Shaping a minibinder against a fungal CENP-V/GFA domain

Let's begin with the surface the binder covers. Our target is a CENP-V/GFA domain-containing protein from Dothideomycetes, and it presents a patch of aromatic and sulfur-containing side chains, spread over strands and loops, with charged residues at the rim. A helical minibinder of 72 residues lies across it. All the structures and binding effects we discuss are computed, and none has been measured.

The target sequence: MSDTNTKPAEDKMPAAPDSAAPSKKYDASCHCGAFKYTIEASPPLDDPAAEIAICNCSICVRNGYMHIYPPNDRVVFTKGDISEFKSYLFGSDRVAHYFCGTCGSSCMARSVVPGFFEGMTCVNVRMLEGVDFKALNIKEMDGKNYNP

The starting binder: DEEEEELAALLEMLRNAKSKKEEDAVFELFAKFPPDKVLRFVNKNGYESLSADQRQALRIYLFMLAMHHDDQ

Co-folded model of the target and the binder:
């Protein structure tokens, strides 16, 4: 039984579930190597059930984002850390888009608002080693027209 | 209230979805509401009727939209 089925508090965003499902660790880095990290993806990226997001909104189009959304504890730095990235925020300034200040690689993003999708990382899989990008199962998202 | 009635109808549609395609169509309808409101509603009212995987998939769908289209 997974502990991810524990009912969260009513006034908080749900935590990412603890997964016993298959996973795979991938080495990742920015182009210049100033940042090195590992990403544990569940399911593995070559699994047909693994959905990799491509969004049509302006930031995603410009940066060529291909995203997965692991919990923070599945993003482990081996060189550098999140605080050393340059960050870009726009709109309501809820999300920091992290990039390498040396080579410009767009590596990941996180909410900077407590309680708003806290504990999740948006990871650009273009930084991952050993990925066949032409074989990924792509989910196209309409962020351009999103207006709740 | 009226928003809760709409969200309850969407929850029932999600519970009855029989494919990923149907599930995604319901997620699009949920995305018309503020994401924190949707997830609080689902936590309160959908915990027993939805699988953990469905709840996580909805959470990811809303995160994807909210974080990349932040024009509020």
């Amino acid at each position: 039984m997974s502990d991810t089925n524990t009912k969260p508090a009513e006034d908080k965003m749900p935590a990412a579930p603890d997964s016993a499902a298959p996973s795979k660790k991938y080495d990742a880095s920015c182009h210049c190597g100033a940042f090195k990290y590992t990403i544990e993806a569940s399911p593995p990226l070559d699994d047909p059930a693994a959905e990799i997001a491509i969004c049509n909104c302006s930031i995603c189009v410009r940066n060529g984002y291909m995203h997965i959304y692991p919990p923070n504890d599945r993003v482990v730095f081996t060189k550098g850390d999140i605080s050393e990235f340059k960050s870009y925020l726009f709109g309501s300034d809820r999300v920091a888009h992290y990039f390498c200040g040396t080579c410009g690689s767009s590596c990941m993003a996180r909410s900077v608002v407590p309680g708003f999708f806290e504990g999740m990382t948006c990871v650009n899989v273009r930084m991952l080693e050993g990925v066949d990008f032409k074989a990924l199962n792509i989910k196209e998202m309409d962020g351009k027209n999103y207006n709740p | 209230d009226e928003e809760e009635e709409e969200l309850a109808a969407l929850l029932e549609m999600l519970r009855n979805a029989k494919s990923k395609k149907e599930e995604d169509a319901v997620f699009e309808l949920f995305a018309k509401f503020p994401p924190d409101k949707v997830l609080r509603f689902v936590n309160k009212n959908g915990y027993e009727s939805l699988s953990a995987d469905q709840r996580q998939a909805l959470r990811i769908y809303l995160f994807m939209l909210a974080m990349h289209h932040d024009d509020q």

At the outset, the binder's fourth helix makes most of the contacts, reaching the target's Y69, F117, M120 and M141, among others. Each design modifies the current lead, the best binder so far, and is judged against it. Changes are always in the binder.

Design 1. We change H to A at position 68, in the fourth helix, and the modelled interface is plausibly more stable. The histidine lay against the target's C60 and Y65 and hydrogen-bonded to its H67. With alanine, the binder shifts: position 68 meets target G143, and binder D71 reaches target C57. Removing bulk may let the helix settle more comfortably. This becomes the current lead.

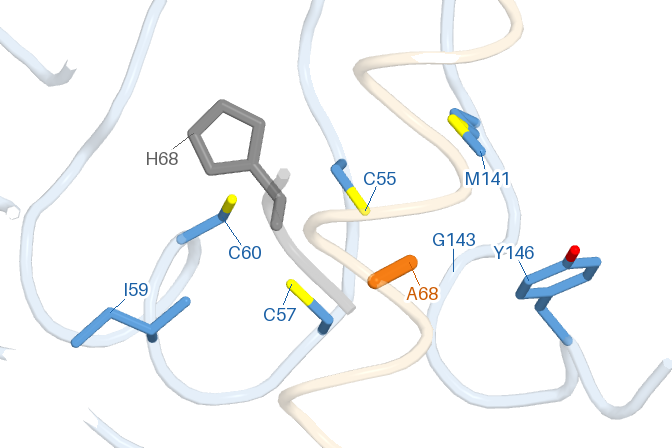
H to A at binder position 68, with the old side chain gray, the new one orange, and target residues including C57, C60 and G143 blue. Here and below, any dashes link polar atoms that lie close in one sampled model; the text follows the consensus of the predictions, so the two can differ.

Design 2. We combine P to V at position 35, L to Y at 39, Y to R at 47 and I to G at 60. The set is predicted to be favorable for binding. In the third helix, V35 gains a backbone hydrogen bond to target Y146, plausibly because valine has the amide hydrogen proline lacks. Y39 extends to target F116 and hydrogen-bonds to the F117 backbone. R47 only grazes target K12, as its predecessor did, and G60 largely lets go of target Y69. We cannot apportion the credit, and all four go forward.

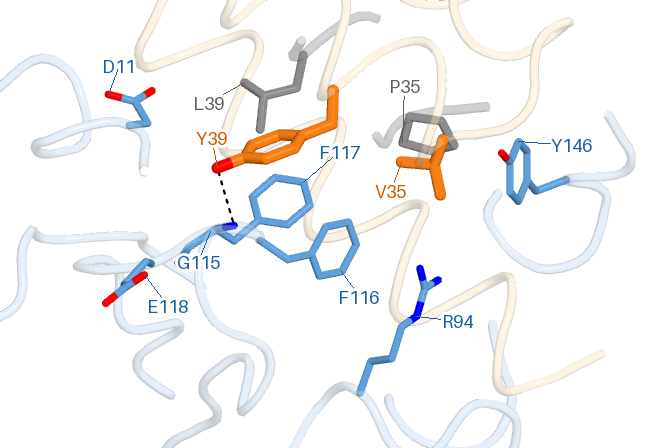
L to Y at position 39 and P to V at 35, with target F116, F117 and Y146.

Design 3. Next come Y to F at position 39, L to I at 65 and M to F at 67. The predicted binding is much weaker than the current lead's. F39 keeps its aromatic neighbors but loses the hydrogen bond, I65 still touches target Y146, and F67 presses among target I59, C60, H97 and others. Binder residues 33 and 35 lose their backbone bonds to Y146. The larger ring might be displacing the binder, though no change is isolated. We discard the set.

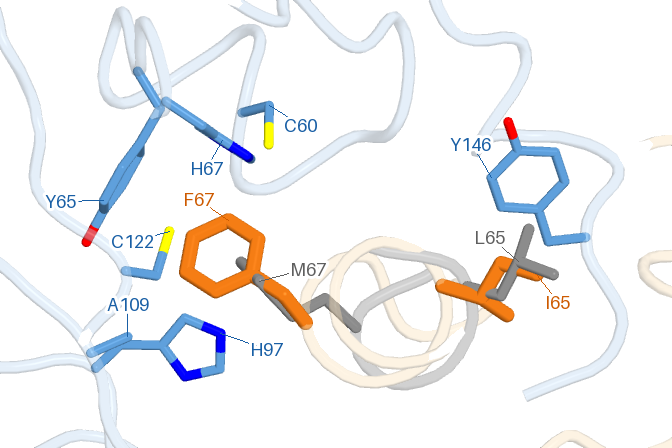
M to F at position 67 and L to I at 65, with target C60, H67, H97 and Y146.

Design 4. Now take M to Q at position 64, in the fourth helix. In the model, this seems to help binding. Methionine simply rested against the target's C55, H67 and M141. Glutamine stays beside C55 and M141 and adds hydrogen bonds to target H67 and Y69. An amide of similar length probably suits this site because it satisfies the polar groups on those rings. We carry Q64 forward.

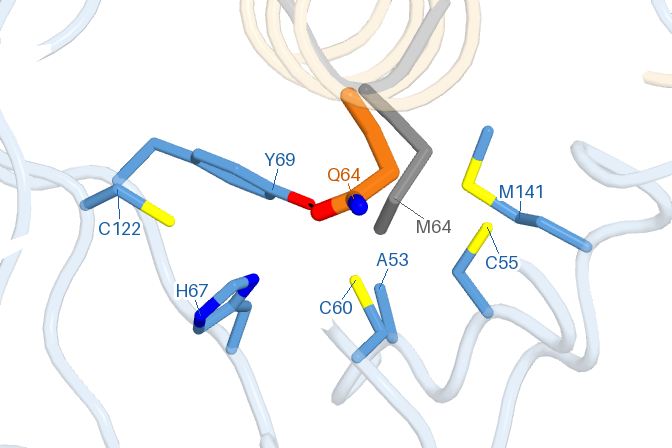
M to Q at position 64, among target C55, H67, Y69 and M141.

Design 5. With A to Q at position 68, the target is predicted to be engaged less well than by the current lead. Glutamine touches the same target residues, C57 and G143, while binder H69 loses target Y146 and binder D70 loses target F90. Since alanine also came out ahead of histidine, we can infer that space here is limited. Alanine stays.

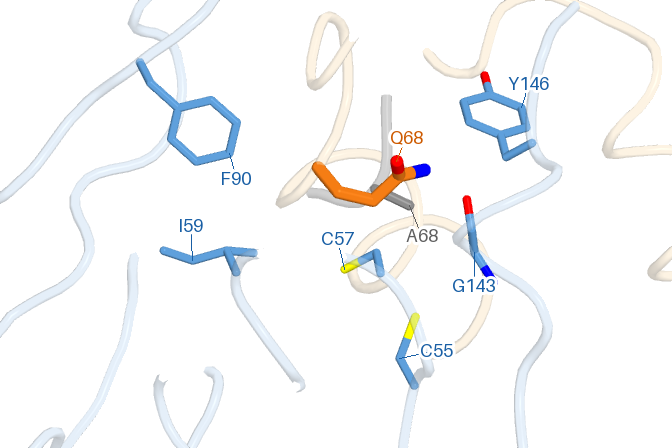
A to Q at position 68, near target C57 and G143.

Design 6. With F to Y at position 63, the modelled binder appears to match the current lead. The ring remains among target Y69, F117, M120 and C122, leaving V95 and R110, and its hydroxyl can now bond to the backbones of S111 and M120. Those bonds may only repay the cost of taking a hydroxyl out of water. We keep phenylalanine.

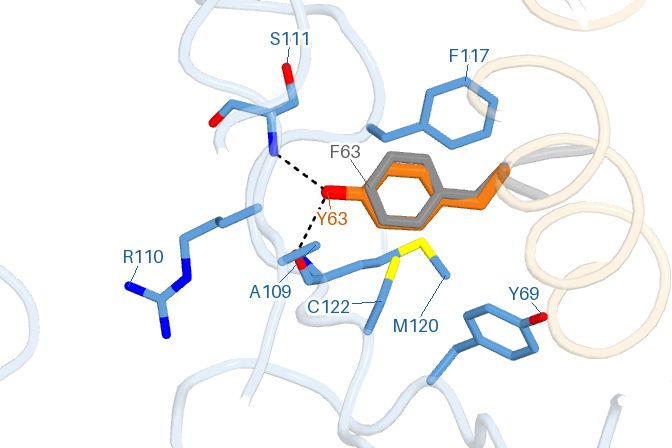
F to Y at position 63, with target Y69, S111, F117 and M120.

Design 7. After D to I at position 70, the computed interface is plausibly less stable. The aspartate, late in the fourth helix, sits against the target's F90 and G91 and hydrogen-bonds to both the side chain and backbone of S92. Isoleucine finds no lasting partner. This loop seems to need a hydrogen-bond acceptor, which a hydrocarbon cannot supply, so D70 remains.

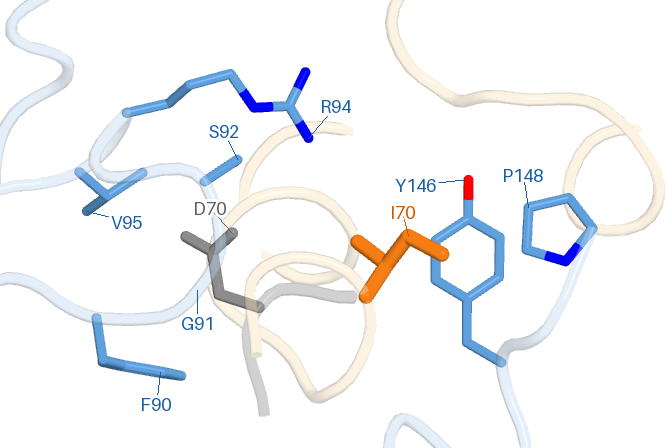
D to I at position 70, beside target F90, G91 and S92.

Design 8. We group E to R at position 23, Y to N at 39, Q to R at 56 and G to S at 60. Together they are predicted to be neutral for binding. R23 forms a salt bridge with target E51 but also approaches the positive K139. R56 engages target M13, A15 and P17, and S60 meets target Y69. Meanwhile N39 gives up target F116 and the bond to F117. Gains and losses may cancel, and the current lead stands.

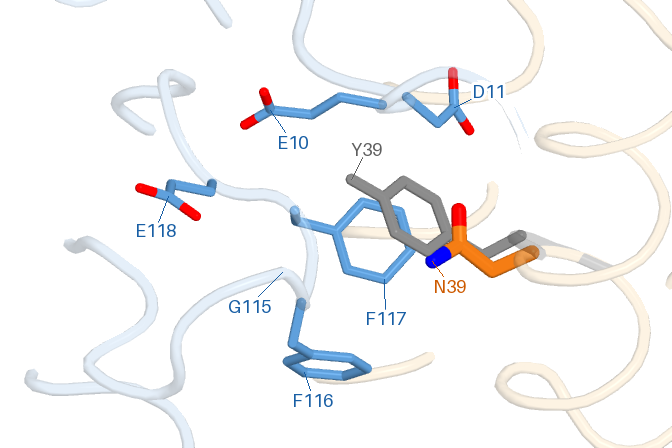
Y to N at position 39, with target F116 and F117.

Design 9. Consider F to W at position 27, A to L at 31 and N to L at 43. The prediction is for greatly weakened binding. In the second helix, W27 loses a faint contact with target K139, and L31 touches target Y146 as alanine did. L43 trades a hydrogen bond to the target's E10 backbone for contact with K12 and M13. These modest differences do not explain so large a drop. None is kept.

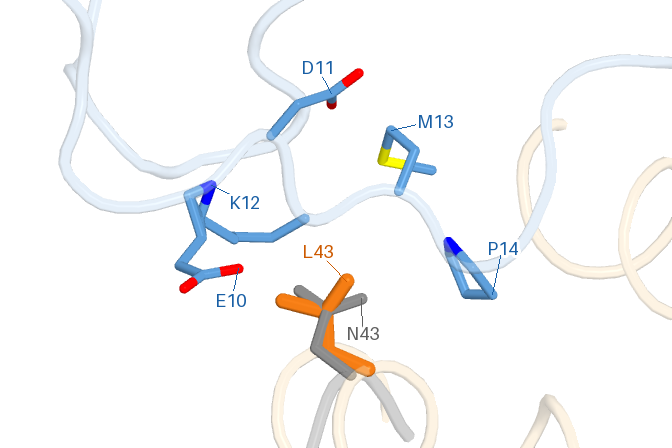
N to L at position 43, by target E10, K12 and M13.

Design 10. On its own, N to R at position 43 seems binding-neutral in the model. This third-helix residue exchanges its bond to target E10 for a salt bridge with D11 and a hydrogen bond to the G115 backbone. Charge pairs at an exposed edge compete with water, which may be why the swap earns nothing. We retain asparagine.

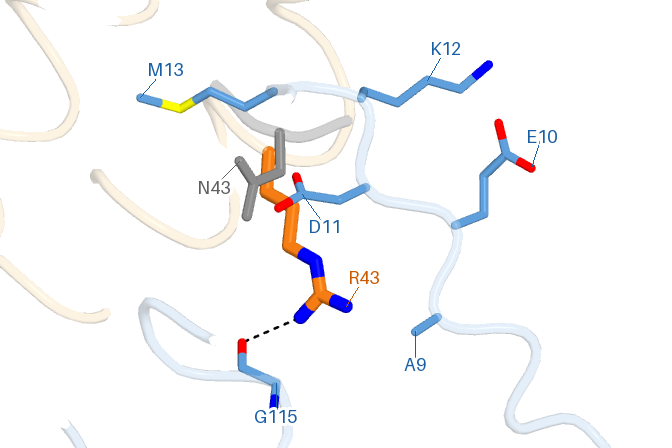
N to R at position 43, with target E10, D11 and G115.

Design 11. With Q to L at position 56, we expect the target to be engaged as well as by the current lead. Glutamine, in the fourth helix, only brushed target M13 and P17, whereas leucine lies along A15, A16 and P17. The chemistry matches, but this loop near the target's N-terminus may be too mobile to reward it. Glutamine stays.

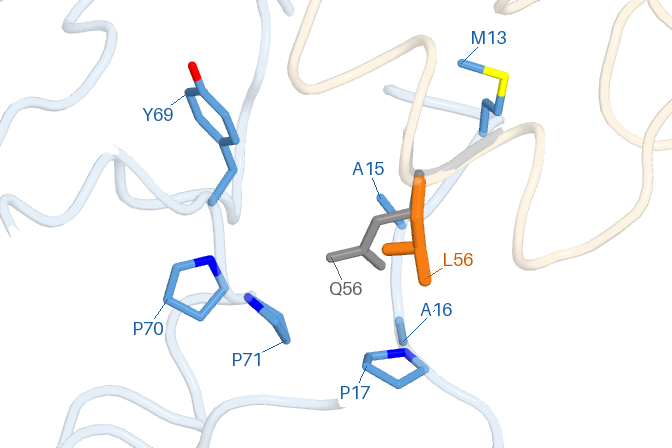
Q to L at position 56, alongside target A15, A16 and P17.

Design 12. With K to N at position 32, R to Y at 59 and M to I at 67, the binder is predicted to outbind the current lead. Position 32 skims target P148 either way. Y59 keeps target P14 and M120, both reasonable partners for a ring, and releases M13. I67 touches target H97 in place of methionine's Y65, H67, V95 and C122. Less flexible side chains might help, but the contacts offer no clear explanation. All three go forward together.

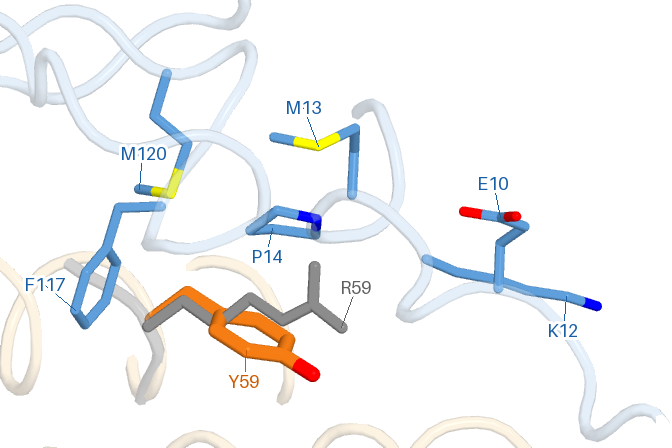
R to Y at position 59, with target M13, P14 and M120.

Design 13. We make Y to I at position 39, R to D at 47, I to T at 67 and D to R at 71. The modelled interface is plausibly far less stable. I39 loses the hydrogen bond to target F117, and D47 abandons the arginine's contacts with target K12 and M13. T67 moves from target H97 to V95, and R71 forfeits the hydrogen bonds to target S58. The backbone bonds to target Y146 also vanish, as does binder D36's salt bridge with target R94. With losses so widespread, we cannot single out a cause, and we set the design aside.

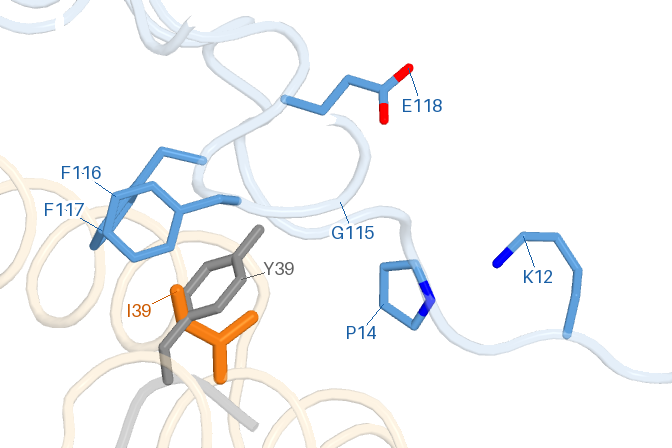
Y to I at position 39, against target F116 and F117.

Design 14. Here we have F to N at position 33, F to Y at 63, L to M at 65 and D to G at 71. The combination is computed to be neutral for binding. N33 preserves the backbone bond to target Y146, Y63 again bonds to target S111 and M120, and M65 adds target M141. G71 loses the bonds to target S58, so those appear dispensable, at least in this company. The current lead is unchanged.

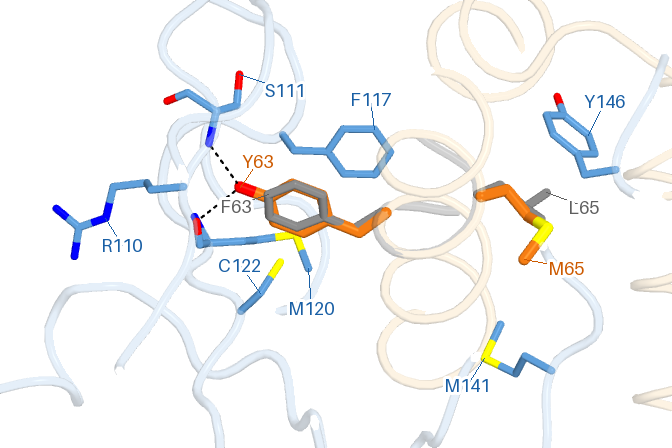
F to Y at position 63 and L to M at 65, with target S111, M120, M141 and Y146.

Design 15. For K to V at position 20, in the second helix, predicted binding is unchanged. Both side chains touch target E51, and in the current lead the lysine makes no salt bridge there. Its charge probably contributes little, though we leave it in place.

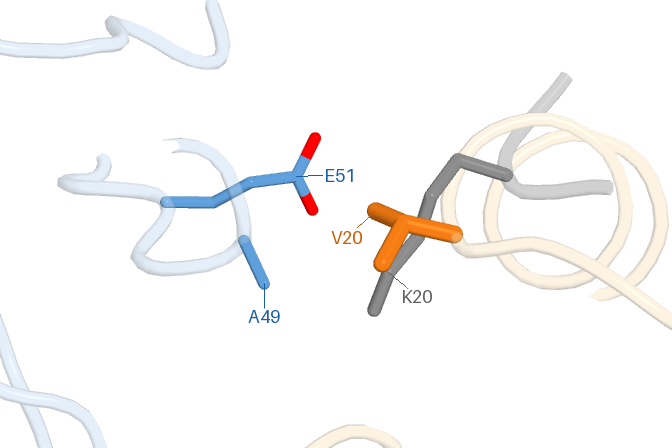
K to V at position 20, near target A49 and E51.

Design 16. In the third helix, we try F to A at position 41, V to L at 42 and N to R at 43. The model suggests these are binding-neutral. None of the three holds a stable target contact in the current lead. A41 still has none, L42 grazes target D11, and R43 pairs with target E10 and hydrogen-bonds to D11. Again, extra polar contacts along this edge bring no evident gain, and we adopt nothing.

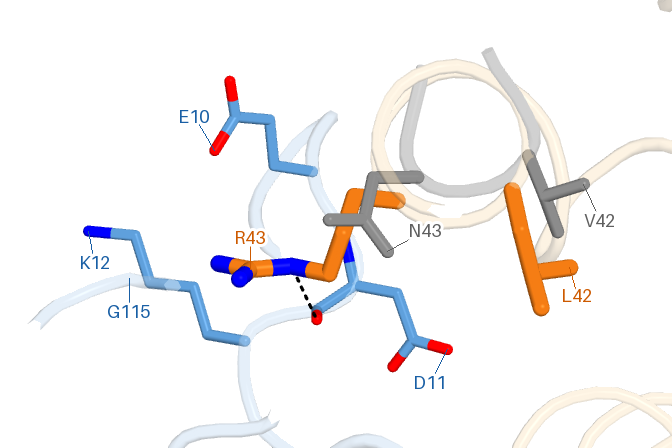
N to R at position 43 and V to L at 42, with target E10 and D11.

Design 17. With F to Y at position 33, the target is predicted to be engaged as well as before. This loop residue bonds to target Y146 through its backbone, which would explain why phenylalanine, tyrosine and asparagine all preserve the contact. We keep phenylalanine.

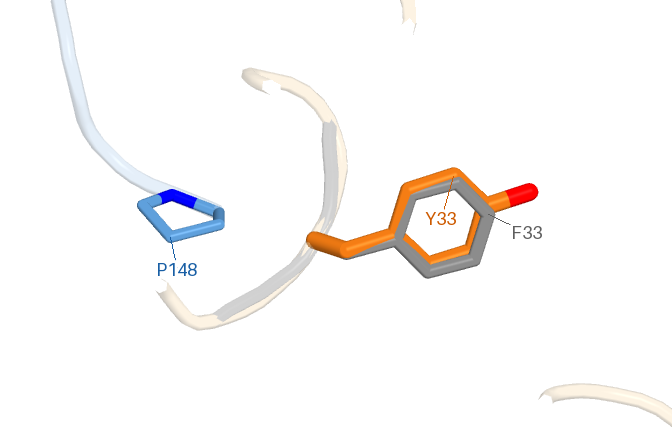
F to Y at position 33, near target P148.

Our best binder is therefore design 12, which includes the changes from designs 1, 2 and 4. It is predicted to bind far better than the starting sequence, with a confidently modelled interface.

The final binder: DEEEEELAALLEMLRNAKSKKEEDAVFELFANFPVDKVYRFVNKNGRESLSADQRQALYGYLFQLAIAHDDQ

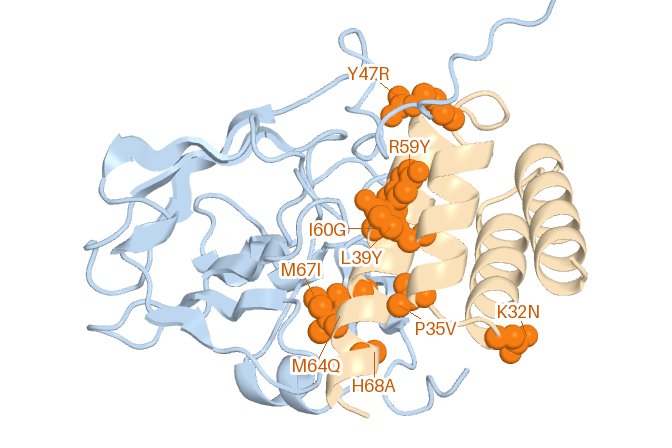
The whole final complex, with the target pale blue, the binder pale orange, and side chains that differ from the start as orange spheres.

So what does this target want? The predictions favor a fourth helix that mixes close packing with well-placed polar groups. The clearest evidence supports a small residue at binder position 68, an amide at 64 for target H67 and Y69, and aspartate at 70 for target S92. Either phenylalanine or tyrosine serves at 63, amid target F117, M120 and C122.

The predictions also favor V35, Y39, R47 and G60 as one set, and N32, Y59 and I67 as another, without separating their contributions. Backbone bonds from binder positions 33 and 35 to target Y146 look worth preserving, since two of the steepest predicted declines lose them.

What we should avoid is bulk at 68 and isoleucine in place of the acceptor at 70. Phenylalanine or threonine at 67, and larger residues at 27 and 31, deserve caution, although they appear only in combinations. At positions 20, 43 and 56, varied chemistry leaves predicted binding about the same, so an added contact is not in itself a reason to expect a better binder.